Interviewer: The target is an Immunity protein 30 domain-containing protein from Mastigocoleus, possibly one domain of it: MLTSTKKITTSSQILQIKDYEEERINDVLLILENVVTREESNIKLILDCLYDVGMANLIDRKFNHGTLKGSLKIIAKISKPACKEIAWRWLRKKIPPLITNLLHEEVCFKDN

The starting minibinder has 93 residues: DDDDEEEDEEALEEAEEAIEELLEDSSPKNRKKAMKRIKKFLKKAKEKKSEFILHLAAVLAPVLAEVAKKNGDEEILNELSEVFEEIIEFHNQ

What is the site like?

Designer: It is mostly helical, with hydrophobic target residues such as M55, L68, I75, I78 and I86, and the basic K62, R89 and K93. The starting binder has no reliable placement on it. All structures and effects here are a model's predictions, plausible but unverified by measurement.

Interviewer: Does the binder mutation H55Q reduce binding to the target?

Designer: No, predicted binding rises greatly, making this the current lead. The binder now settles into place, with Q55 on its third helix against the target's I78 and P81. Flexible glutamine may fit there better than a histidine ring.

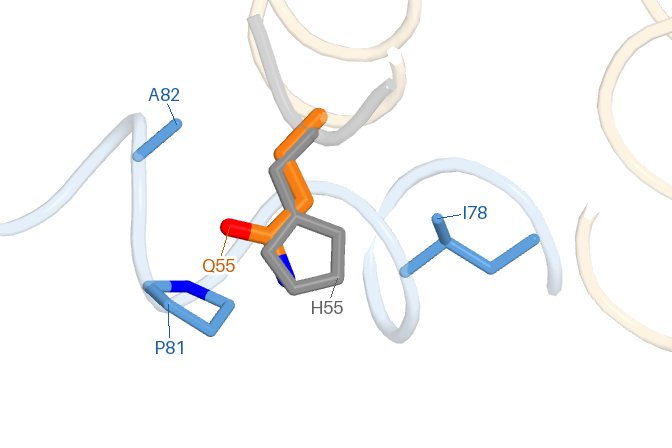
H55Q, with the old side chain in gray, the new one in orange, and target I78, P81 and A82 in blue. Each close-up shows one of several predicted models, with close polar atoms joined by dashes; the description keeps to bonds found in a majority of the models.

Interviewer: F52W, A58Y and E66D together would impair recognition. True?

Designer: True, and severely, the model says. In the current lead, these third-helix positions hold target A82, contact target I78 and S79, and form a salt bridge with target K62, respectively. The variant has no dependable pose. Crowding by the larger rings is plausible, but no mutation is isolated.

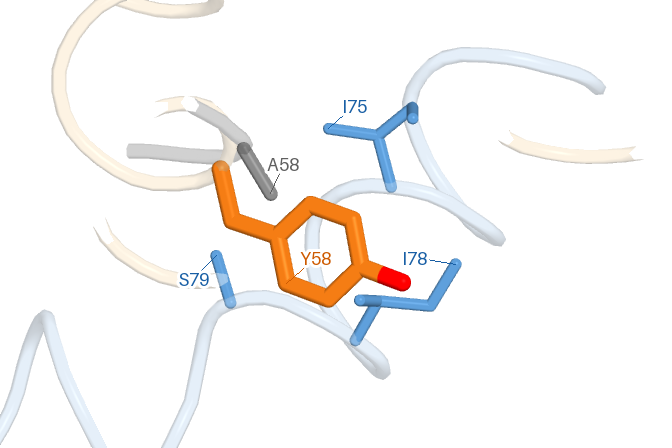
A58Y laid onto the earlier pose, with target I75, I78 and S79.

Interviewer: I'm deciding whether to order F52Y with I87F. Better or worse than the current lead?

Designer: Far worse in predicted binding. Binder F52 normally meets target A82, and I87, on the fourth helix, meets target I75. With the added hydroxyl and ring, placement becomes uncertain, and either could be responsible.

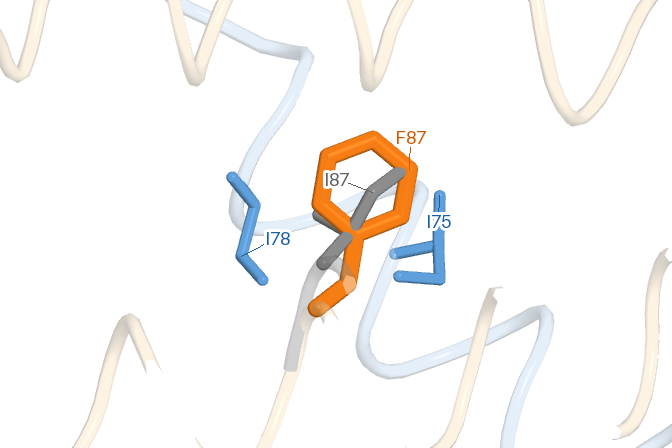
I87F with target I75 and I78.

Interviewer: Do I19L and I88R make this a weaker binder?

Designer: No, modelled binding is about unchanged, and neither is kept. First-helix position 19 goes from resting on target I86 to grazing it. Position 88 keeps target I74, perhaps through arginine's hydrocarbon stem, but loses I75. New contacts from binder E66 to target F63 and binder I87 to target I78 may compensate.

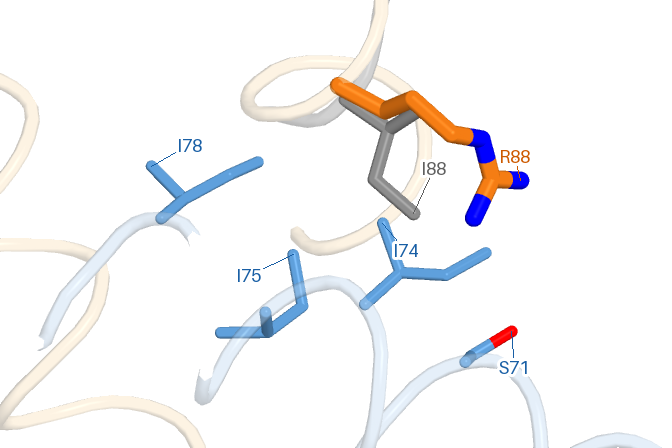
I88R with target S71, I74, I75 and I78.

Interviewer: Is I88F favourable or unfavourable for binding?

Designer: Strongly unfavourable, as computed. Isoleucine lies against target I74 and I75, whereas phenylalanine leaves the binder without a clear position. Since arginine is tolerated in the previous design, I suspect the ring's rigid width more than size alone.

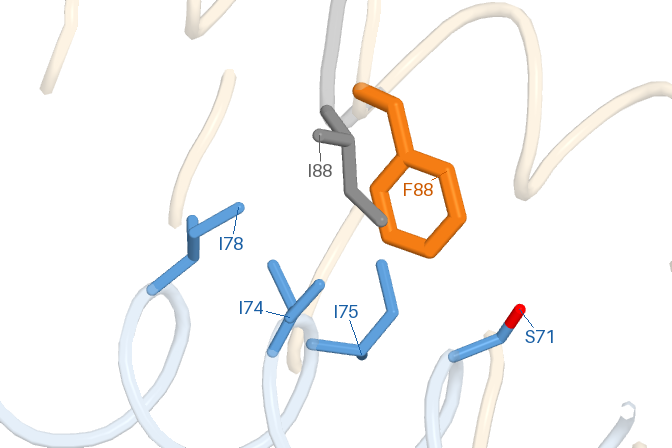
I88F with target S71, I74, I75 and I78.

Interviewer: Does pairing E16T with I88F reduce binding?

Designer: Yes, predicted binding falls sharply. Binder E16, on the first helix, contacts target I86 and forms a salt bridge with target R89, which neutral threonine cannot do. The pose becomes unreliable, but I88F does that alone, so the cost of E16T is unknown.

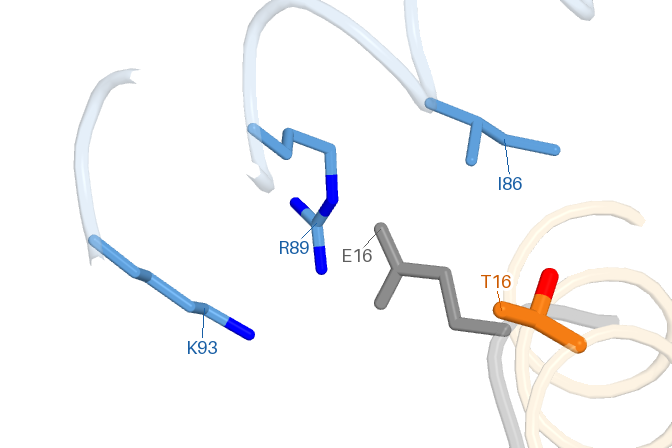
E16T laid onto the earlier pose, with target I86, R89 and K93.

Interviewer: V59Y with E66L would impair recognition. True?

Designer: True, a large loss is predicted, with no convincing placement. Binder V59, on the third helix, sits against target A82, C83 and I86, where tyrosine may be too bulky. Leucine at 66 also cannot pair with the charge of target K62.

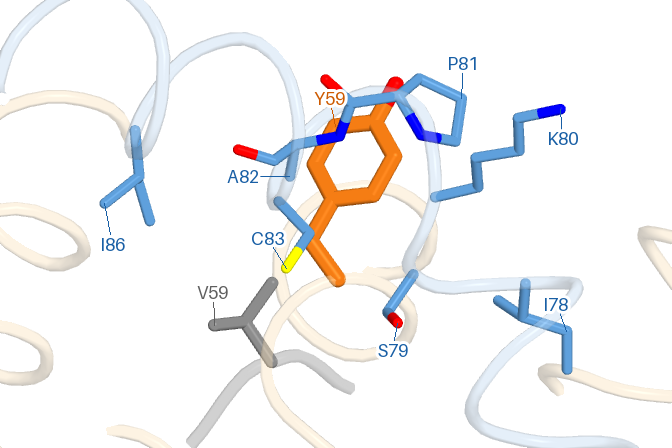
V59Y laid onto the earlier pose, with target residues including A82, C83 and I86.

Interviewer: If I order I19V, should I expect better or worse binding?

Designer: Worse; predicted binding drops. Valine, one carbon shorter, no longer holds target I86, suggesting that reach matters. Binder F52 also leaves target A82, and binder K69 loses its hydrogen bond to the backbone of target K62.

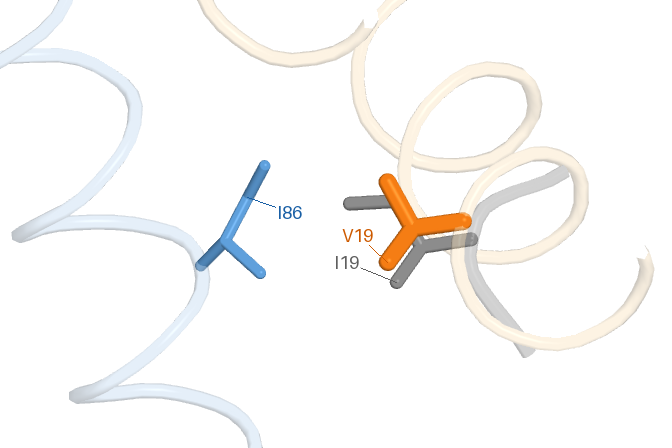
I19V with target I86.

Interviewer: Does N78K make the binder weaker?

Designer: No, it is predicted to be stronger, and becomes the current lead. Neither asparagine nor lysine at this fourth-helix position touches the target consistently, so the contacts don't explain the gain.

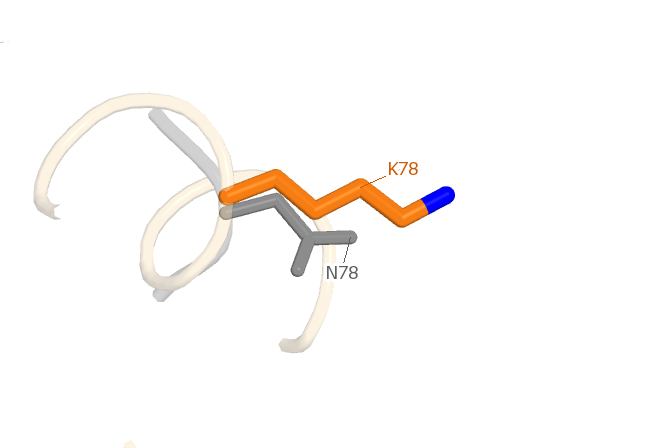
N78K, with no target residue close enough to draw.

Interviewer: State whether E13I, E16L and F84Y together are favourable or unfavourable.

Designer: Very unfavourable in the model. First-helix position 13 loses its faint touch on target R89. Position 16 still contacts target I86 and R89, but without the salt bridge. Fourth-helix position 84 keeps target L68, S71, L72 and I75, and binder V59 gains target S79. Lost charge pairing or a hydroxyl in a largely nonpolar patch could each hurt.

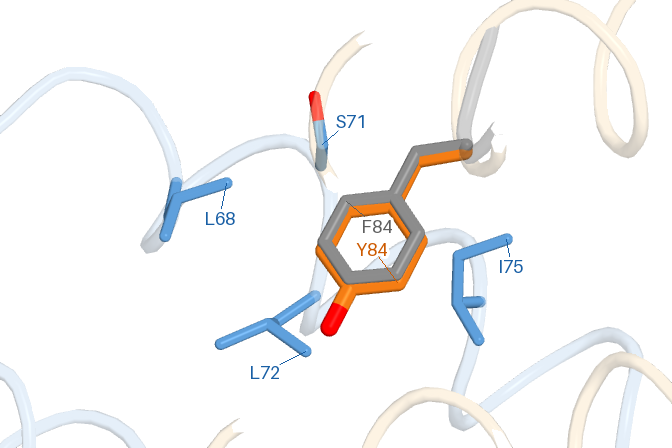
F84Y with target L68, S71, L72 and I75.

Interviewer: Does V59H reduce binding?

Designer: Yes, it reduces computed binding. Histidine keeps target C83 and I86 but loses A82, and binder E66 loses its salt bridge to target K62. The polar ring may fit this spot less neatly than compact valine.

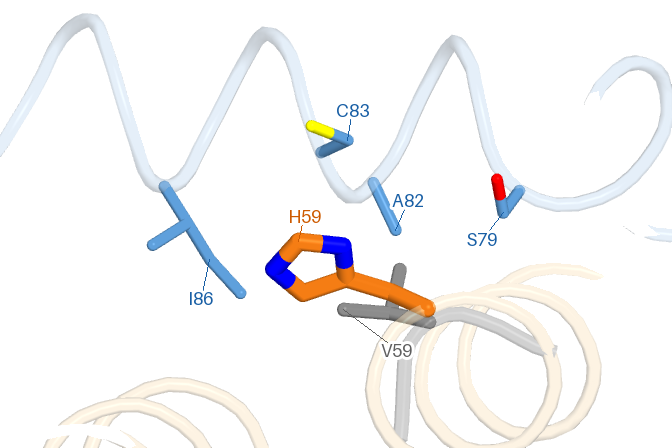
V59H with target S79, A82, C83 and I86.

Interviewer: V59H combined with P62K and S81E would impair recognition. True?

Designer: Not true; predicted recognition improves, and all three enter the current lead. Third-helix position 62 trades target L72 and I75 for Y51 and M55. Fourth-helix position 81, which only brushed target L68, now rests on it and hydrogen-bonds to target T67. Position 59 keeps only target C83. Binder L56 replaces F52 on target A82, while binder E66 gains target L58 and loses its salt bridge.

Lysine reaches farther than proline and suits a helix better, which may help. Because V59H alone hurts, the gain probably depends on one or both of its partners.

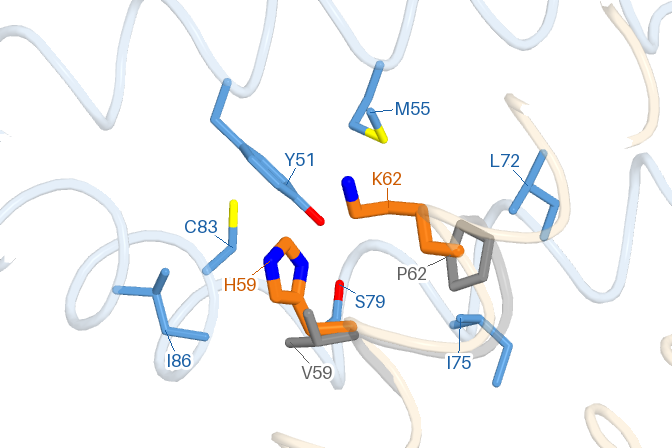
V59H and P62K with target residues including Y51, M55, C83 and I86.

Interviewer: I'm considering ordering Q55I with F84E. Better or worse?

Designer: Much worse, by prediction, with no trustworthy pose. Binder Q55 otherwise meets target I78 and P81, and binder F84 covers target L68, S71, L72 and I75. Burying a charge in that patch looks costly, though Q55I may contribute.

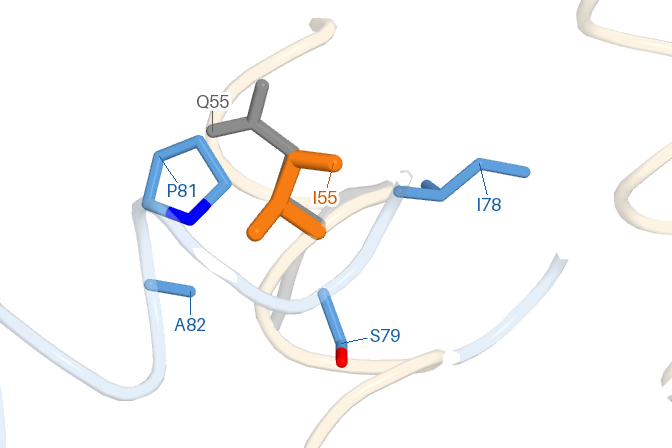
Q55I laid onto the earlier pose, with target I78, S79, P81 and A82.

Interviewer: Do E13D and E66F make it a weaker binder?

Designer: No, a stronger one in the model, and both join the current lead. Position 13 turns a glancing contact into a salt bridge with target R89. Position 66 expands from target L58 to M55, L58, I59, K62 and F63, a mostly hydrophobic surface that should suit phenylalanine. Binder F52 gains target A82 and E85, binder K62 swaps packing for a hydrogen bond with target Y51, and binder E81 loses its bond to target T67. I can't divide the credit between the mutations.

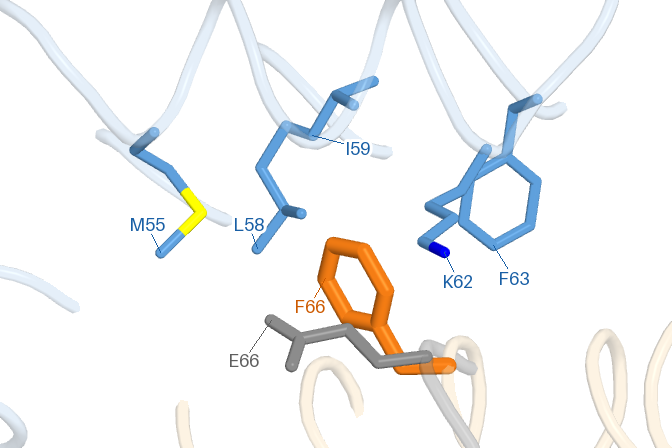
E66F with target M55, L58, I59, K62 and F63.

Interviewer: Is E9Q with E51L favourable or unfavourable?

Designer: Neither; the prediction looks neutral, so the current lead stays. First-helix position 9 exchanges its salt bridge with target R89 for a hydrogen bond, apparently an adequate substitute. Third-helix position 51 makes no lasting target contact either way.

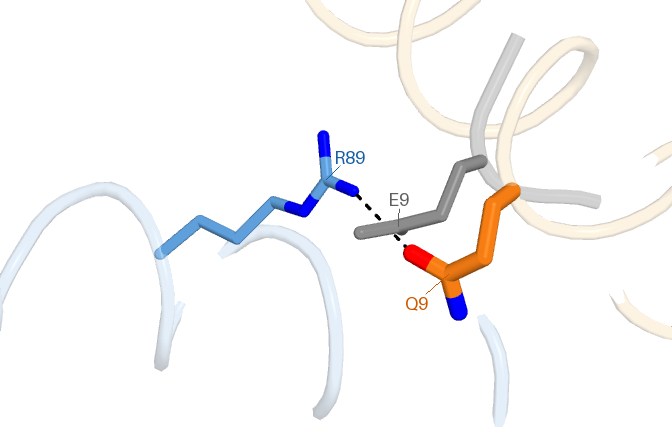
E9Q with target R89.

Interviewer: Does A58D reduce binding?

Designer: Yes, a steep drop is predicted, and the binder loses its defined placement. Alanine tucks against target I78 and S79, where there is probably little room for a larger, charged group that needs water around it.

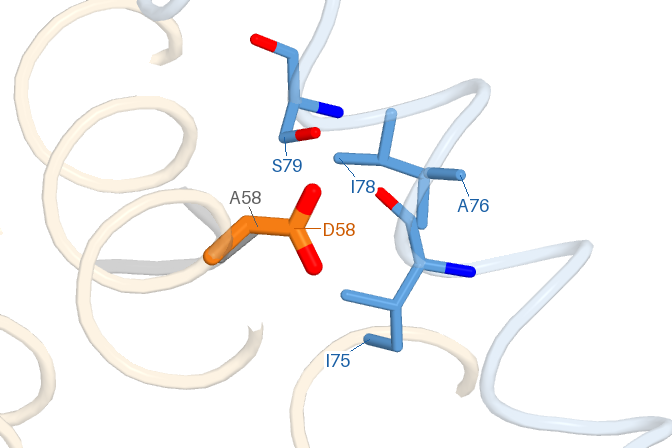
A58D laid onto the earlier pose, with target I75, A76, I78 and S79.

Interviewer: E14Q, I38T and K69A would impair recognition. True?

Designer: Not true; modelled recognition stays about steady, and none is kept. Positions 14 and 38, on the first and second helices, have no stable target contact before or after. Third-helix position 69 still touches target F63, suggesting lysine is dispensable. Binder A65 gains target F63 and binder E74 hydrogen-bonds to target H65, perhaps offsetting contacts lost by binder F66 and I88.

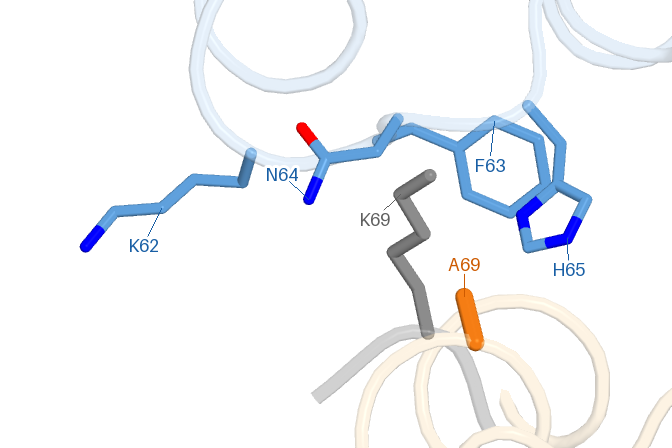
K69A with target K62, F63, N64 and H65.

Interviewer: Suppose I order E9R, A58I and L77V together. Better or worse than the current lead?

Designer: Far worse in expected binding, with no settled pose. Arginine at 9 replaces a salt bridge to target R89 with likely repulsion. Isoleucine at 58 may crowd target I78 and S79, and valine at fourth-helix position 77 may fall short of target L68, which leucine contacts. Any could contribute.

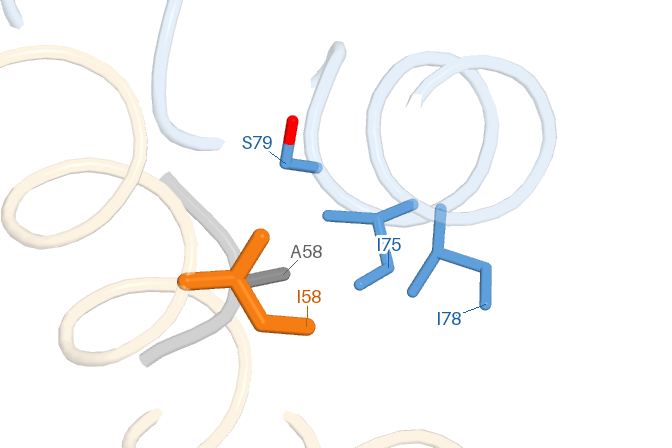
A58I with target I75, I78 and S79.

Interviewer: Which design is best overall?

Designer: The one carrying E13D, H55Q, V59H, P62K, E66F, N78K and S81E. Its interface is confidently modelled, and its predicted binding is far better than the start's: DDDDEEEDEEALDEAEEAIEELLEDSSPKNRKKAMKRIKKFLKKAKEKKSEFILQLAAHLAKVLAFVAKKNGDEEILKELEEVFEEIIEFHNQ

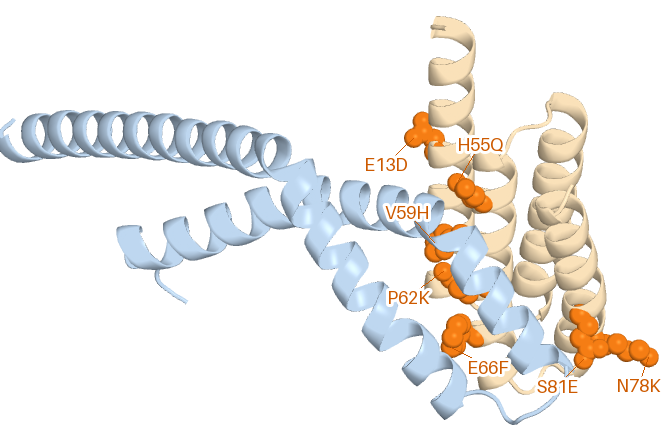
The final complex, with the target pale blue, the binder pale orange, and side chains that differ from the start as orange spheres.

Interviewer: So what does this target want from a binder?

Designer: The predictions favour hydrophobic cover from the binder's third and fourth helices: F66 on the target patch around L58 and F63, and F84, I87 and I88 around target I75. Beside target I78, they favour glutamine at binder position 55 and small alanine at 58. Binder K62 reaches target Y51, though its benefit appears only in combination. On the first helix, they favour isoleucine at 19 to reach target I86, and acidic residues at 13 and 16 facing target R89, with glutamate or glutamine at 9.

The clearest things to avoid in the binder are aspartate at 58, phenylalanine at 88, valine at 19 and histidine at 59 on its own. Combined mutations also argue, less certainly, against bulk at 58, polar groups at 84, and stripping away the negative charge opposite target R89.